User: The target is the PaREP1 domain-containing protein from Pyrobaculum, and I have two sequences to work from.
Target sequence: MDIVGILRRGDPREIREALAEVHRQKSFSLADSEYFREELKNAARYHAYHIALMSVILPEVEVDEDSVTGLDYRLAKAFKEAAQRCQGLSIAVEDEFFKMVVEELDALLRSLCAQPSVNSV
Starting binder, the first template: MSDEEKIAELIKELEKLYGSGGGPEEIIKILEEILEYAERMKSPEIREKFIIAIKPYIKFQKEFAKKR
The structures and the outcomes are both computed: they give a prediction model's view of the interface, not a lab measurement. Is the A53I variant a weaker or stronger partner for the target?

Reply: A53 sits in the binder's third helix, where its small methyl group rests against the target's L53. Weaker, it appears, by a plain margin in the predictions, so the template stays as it was. I53 still reaches L53 and adds the target's A52, but the modelled pose shifts. In the first helix, I7 loses V61, and I11 loses I57 and V63. The likely reason is size: the larger side chain seems to need room that the original pose doesn't offer.

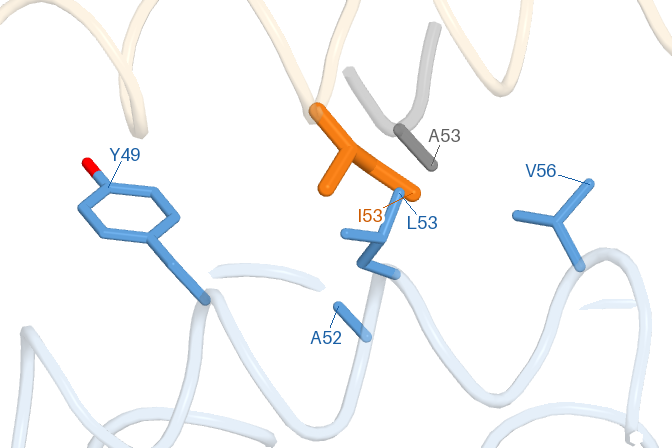
Close-up of A53I with the target's Y49, A52, L53 and V56; the old side chain is gray, the new one orange and the target's residues blue. The close-ups each come from a single predicted structure, whose polar contacts are dashed; a bond that most other predictions lack is treated as absent in the text.

User: If we swap in the F64I variant, does the binder hold onto the target any differently?

Reply: F64 lies near the end of the third helix and has no steady contact with the target. Yes, it is predicted to hold on better, and F64I is carried into the template. I64 now rests against the target's N42. A modest aliphatic side chain may simply fit this edge better than a large ring, though one new contact is thin evidence.

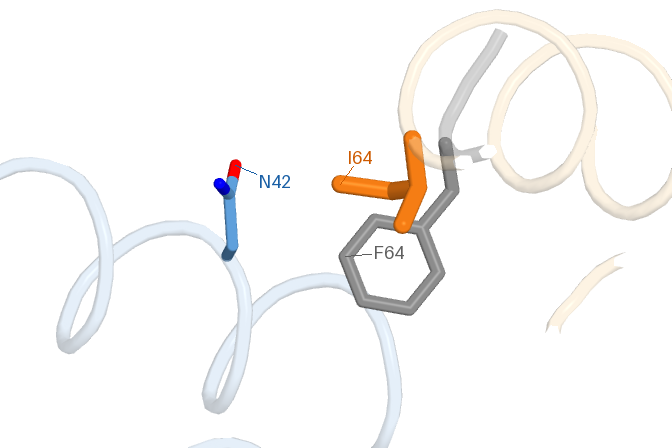
Close-up of F64I beside the target's N42.

User: For my report I need a short answer, if you would be so kind: what is the expected effect of F60V on binding?

Reply: F60, also in the third helix, lies against three target residues: R45, Y46 and Y49. The change is expected to diminish binding, and by a large margin, so the template keeps F60. V60 touches only R45. Valine is smaller and has no ring, so it probably can't cover the two tyrosines as phenylalanine does.

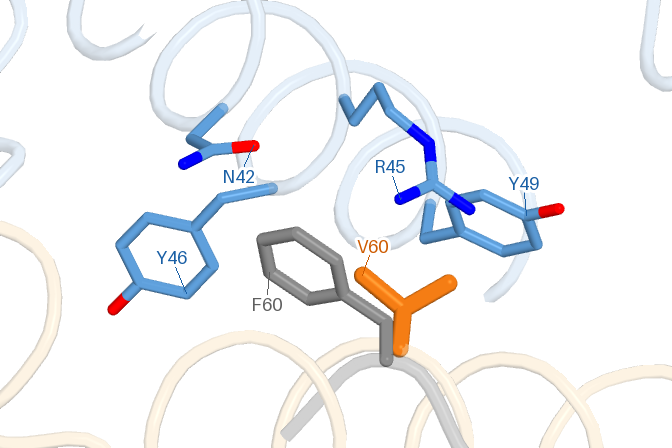
Close-up of F60V with the target's N42, R45, Y46 and Y49.

User: Does F60Y make this binder a better binder? It keeps the ring and adds a hydroxyl.

Reply: The starting point is the same: F60 against the target's R45, Y46 and Y49. No, a much worse one, according to the predictions, and F60 stays. Y60 keeps all three of those contacts, and its side chain gains a hydrogen bond to the backbone of N42, while the binder's I64 loses its contact with N42. The added polar group may suit this spot poorly, but the contacts alone don't account for so large a drop.

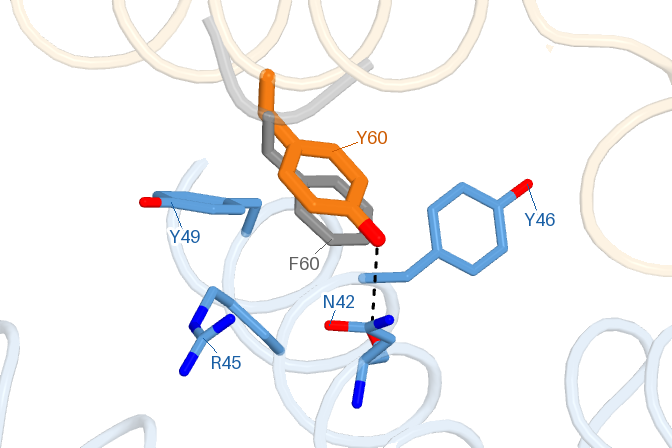
Close-up of F60Y with the target's N42, R45, Y46 and Y49.

User: Is the R68G variant a weaker or stronger partner for the target?

Reply: R68 is the binder's last residue, in a loop after the third helix, with no steady contact to the target. Apparently neither: the prediction is about the same, and the template keeps R68. G68 has no steady contact either, although the binder's Y18 picks up the target's D72. Removing a side chain that wasn't engaged would be expected to change little.

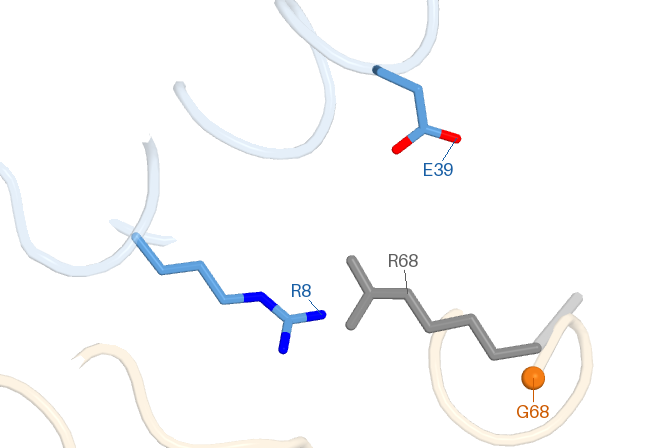
Close-up of R68G near the target's R8 and E39.

User: If we swap in the A8Y variant, does the binder hold onto the target any differently?

Reply: A8 is in the first helix and makes only a glancing contact with the target's E62. Yes, it is predicted to lose hold, and heavily, so A8 stays in the template. Y8 does no more than brush V61. A likely reading is that a bulky aromatic ring has been added here without finding a surface to rest on.

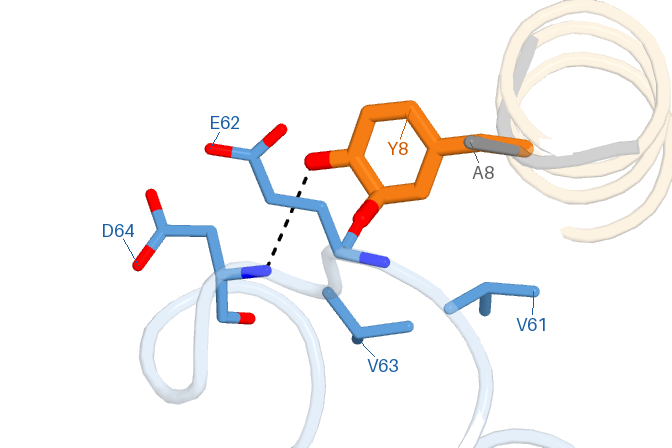
Close-up of A8Y with the target's V61, E62, V63 and D64.

User: What is the expected effect on binding of A8Y + I11L + P56Q + Y57F, with A8Y now in company?

Reply: Before the changes, A8 only grazes the target's E62. I11, one turn along the first helix, lies against M54, I57 and V63. In the third helix, P56 touches Y49, while Y57 covers Y49, H50 and L53 and hydrogen-bonds to H50.

The set is expected to enhance binding, by a plain margin, and all four changes join the template. The pose shifts, and Y8 now lies against M54 and I57. L11 reaches L53, M54 and I57, and its backbone hydrogen-bonds to H50. Q56 keeps Y49 and adds a hydrogen bond to S111. F57 gives up the bond to H50 but covers Y46, Y49 and L53. The same Y8 fared badly alone, so its value seems to depend on its surroundings; which of the other changes matters most can't be told from this variant.

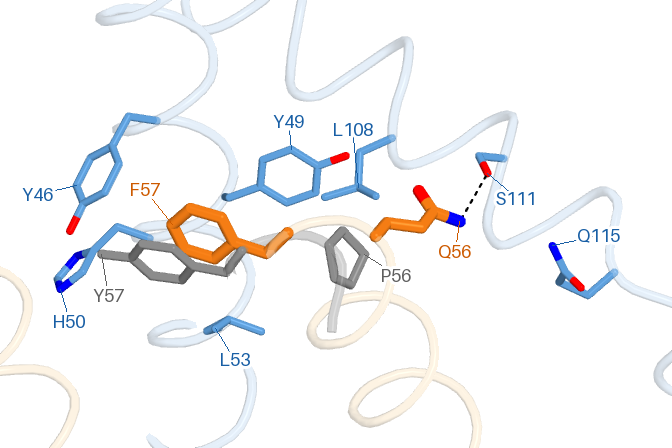
Close-up of Y57F and P56Q, two of the four changes, with the target's Y46, Y49, H50, L53, L108, S111 and Q115.

User: Does F60D make this binder a better binder? There is an arginine close by on the target.

Reply: In the current template, F60 lies against the target's N42, R45, Y46 and Y49. No, a far worse one, as predicted, and F60 remains. D60 does form a salt bridge with R45, but it loses N42 and Y46. Elsewhere, the backbone hydrogen bonds from the binder's Y18 and G22 to the target's R8 disappear. One charge pair probably can't replace a ring's nonpolar cover over the tyrosines.

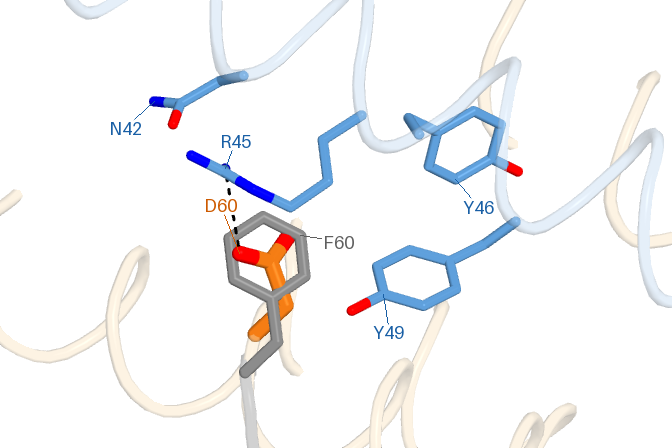
Close-up of F60D with the target's N42, R45, Y46 and Y49.

User: Is the E4D + Y8E + I46M + E63F variant a weaker or stronger partner for the target?

Reply: In the first helix, E4 rests against the target's I57, and Y8 against M54 and I57. In the third, I46 and E63 make only slight contact, with V56 and R45 respectively. Weaker, it appears, and by a wide margin in the predictions; the template is unchanged. The model finds no placement it trusts, so there are no new contacts to read. Putting a charge at position 8, against nonpolar M54 and I57, is a plausible problem, but the four changes can't be separated.

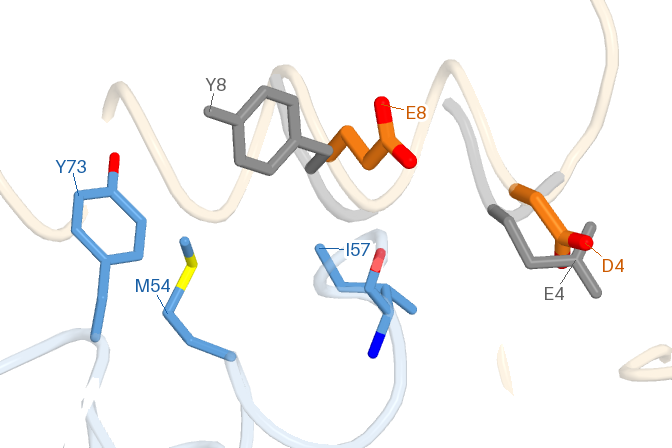
Close-up of Y8E and E4D, with the variant laid onto the template's pose, near the target's M54, I57 and Y73.

User: If we swap in the L11M + E45R + I54V + F57L variant, does the binder hold onto the target any differently?

Reply: L11 lies against the target's L53, M54 and I57, with its backbone bonded to H50. E45 only skims N119, I54 touches L53, and F57 covers Y46, Y49 and L53. Yes, it is predicted to lose hold, by a large margin, and none of the four is kept. Again the model offers no reliable pose. Three of the changes swap one nonpolar side chain for another, so the loss isn't a simple matter of polarity, and this variant alone can't say which change is to blame.

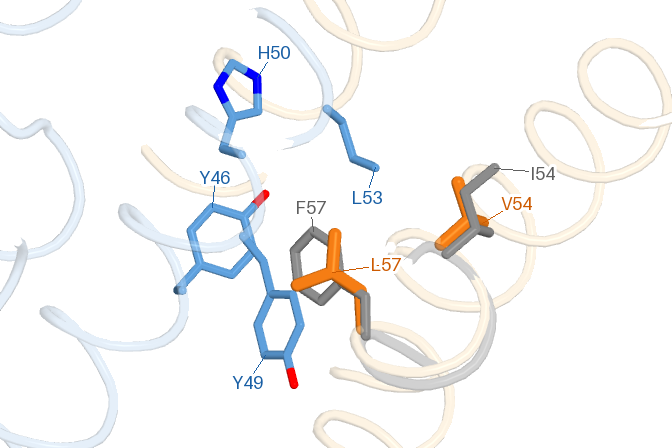
Close-up of F57L and I54V, with the variant laid onto the template's pose, near the target's Y46, Y49, H50 and L53.

User: Then take one of them by itself. What is the expected effect of F57L on binding?

Reply: F57 is the third-helix residue resting on the target's Y46, Y49 and L53. The change is expected to diminish binding, again by a large margin, and F57 stays. No trustworthy pose emerges here either. So this change is enough by itself to undo the predicted interface, whatever the other three contribute. Leucine is nonpolar too, which suggests that the aromatic ring matters here, not just greasiness.

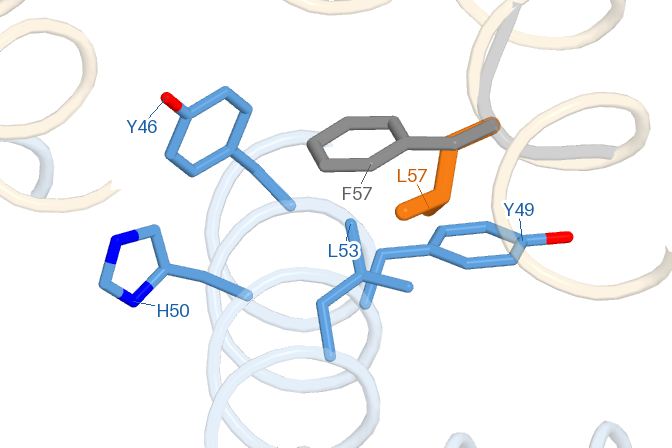
Close-up of F57L, with the variant laid onto the template's pose, near the target's Y46, Y49, H50 and L53.

User: Does Y8L make this binder a better binder?

Reply: Y8 lies against the target's M54 and I57 from the first helix. No, a worse one, by a plain margin in the predictions, so Y8 stays. L8 keeps both contacts and even adds V61 and V63. The contact list would suggest a gain, so it doesn't explain the result; perhaps the tyrosine's ring or hydroxyl contributes something that the list misses.

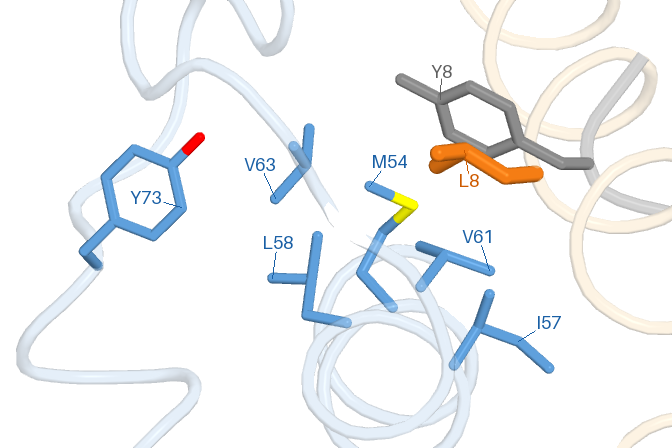
Close-up of Y8L with the target's M54, I57, L58, V61, V63 and Y73.

User: Is the F60P variant a weaker or stronger partner for the target?

Reply: F60 still covers the target's N42, R45, Y46 and Y49. Weaker, it appears, and far weaker as modelled; the template keeps F60. The model has no firm pose for this variant. Proline removes the ring and also tends to disrupt a helix, and position 60 lies within one, so either effect could be at work.

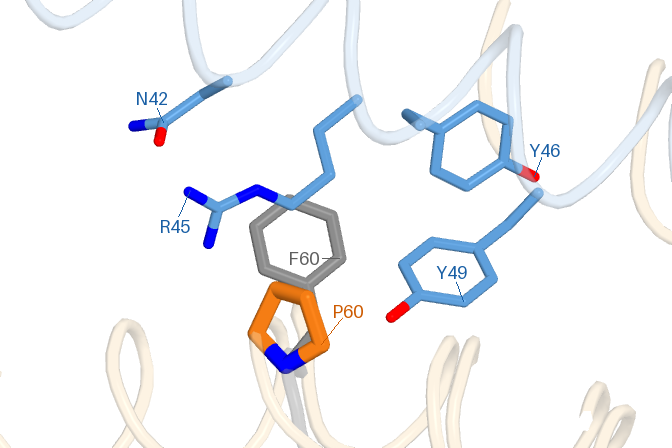
Close-up of F60P, with the variant laid onto the template's pose, near the target's N42, R45, Y46 and Y49.

User: If we swap in the Y18L + E48S + F57V + F60Q variant, does the binder hold onto the target any differently?

Reply: Y18, at the end of the first helix, lies against the target's R8 and Y46, and its backbone hydrogen-bonds to R8. E48 has a faint contact with S117. F57 covers Y46, Y49 and L53, and F60 covers N42, R45, Y46 and Y49. Yes, it is predicted to lose hold, by a large margin, and the template stands. No dependable pose results. Losing two aromatic rings from the third helix together is a likely contributor, but the shares of the four changes remain unknown.

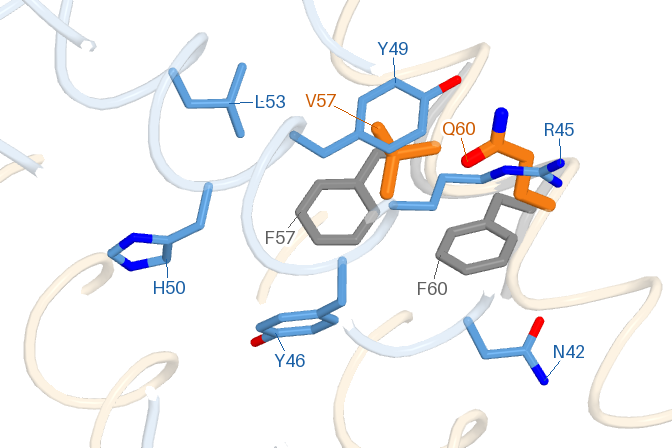
Close-up of F60Q and F57V, with the variant laid onto the template's pose, near the target's N42, R45, Y46, Y49, H50 and L53.

User: What is the expected effect of L11Y on binding?

Reply: L11 rests on the target's L53, M54 and I57, and its backbone hydrogen-bonds to H50. The change is expected to diminish binding, by a plain margin, so L11 stays. Y11 keeps those three contacts, adds H50 and still has a hydrogen bond to it. Its neighbors pay, though: Y8 loses M54, L14 loses its backbone bond to Y46, and I27 loses Y46. The bulkier ring probably crowds the residues around it.

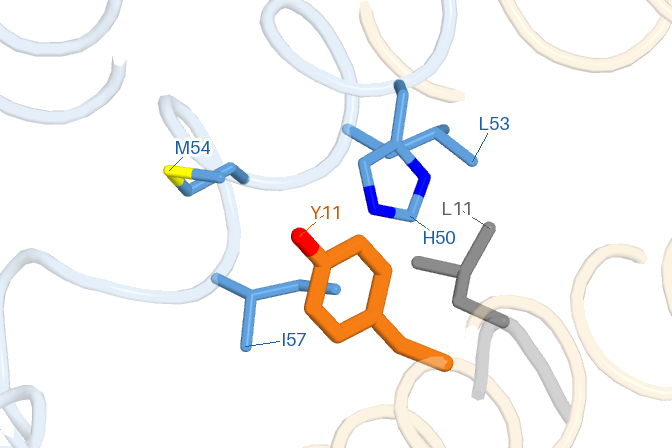
Close-up of L11Y with the target's H50, L53, M54 and I57.

User: Does F57W make this binder a better binder? It keeps an aromatic ring.

Reply: F57 covers the target's Y46, Y49 and L53. No, a worse one, by a plain margin in the predictions, and the template keeps F57. W57 holds all three contacts and adds H50. Meanwhile, the backbone bonds from the binder's Y18 and G22 to the target's R8 are lost, and the binder's R68 comes close to R8, placing like charges together. Tryptophan's extra size may disturb the fit around it.

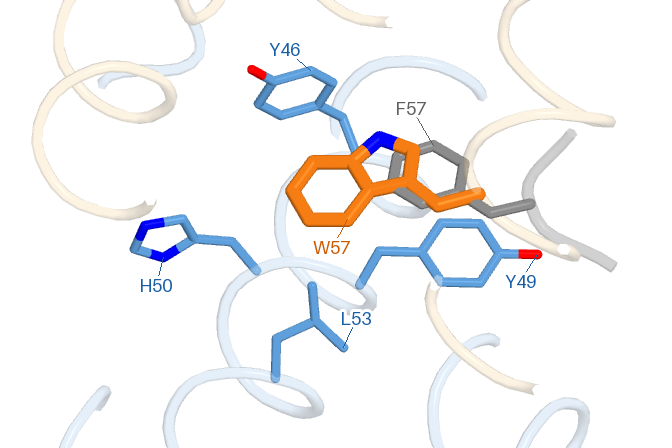
Close-up of F57W with the target's Y46, Y49, H50 and L53.

User: Which design comes out best overall, and what does this target want from a binder?

Reply: The best is the template carrying F64I and A8Y + I11L + P56Q + Y57F. It is predicted to be far better than the starting design, with a confidently modelled interface.
Final binder: MSDEEKIYELLKELEKLYGSGGGPEEIIKILEEILEYAERMKSPEIREKFIIAIKQFIKFQKEIAKKR

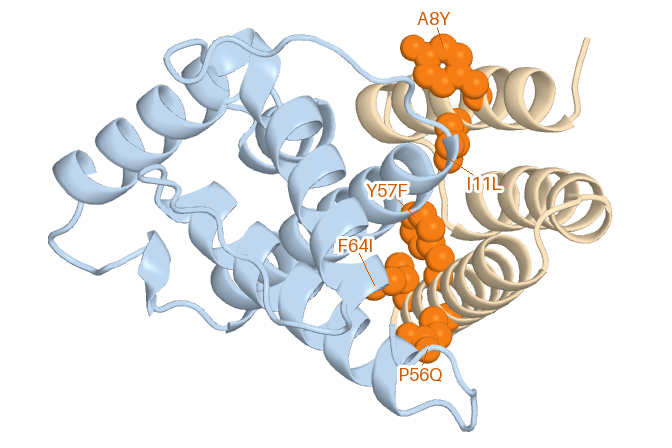
The whole final complex, with the target in pale blue, the binder in pale orange and the side chains that differ from the start as orange spheres.

The predictions favor a nonpolar, well-fitted surface on the binder's first and third helices. Position 60 is the strictest: it wants phenylalanine against the target's N42, R45, Y46 and Y49. Valine, tyrosine, aspartate and proline each cost a great deal there, and glutamine failed as part of a group. Position 57 also favors phenylalanine, over Y46, Y49 and L53; leucine is much worse and tryptophan is worse, so both the ring and its size seem to count.

On the first helix, leucine at 11 suits L53, M54 and I57 better than tyrosine does. Tyrosine at 8 is favored over leucine in the final setting, yet it hurt when added alone to an earlier template, so it should be judged together with its neighbors. Position 53 favors a small alanine, and position 64 favors isoleucine over phenylalanine.

Some lessons are less certain. Q56, with its hydrogen bond to the target's S111, arrived in a group, so its own value is unproven. The salt bridge between the binder's K67 and the target's E38 is present in the final model but was never tested by a change. R68 can become glycine at no predicted cost.

What to avoid is trading the aromatic cover at 57 and 60 for charge, a smaller side chain or a helix breaker, and adding bulk where the fit is already close. Counting contacts isn't enough either: several variants kept or gained contacts and were still predicted to bind less well.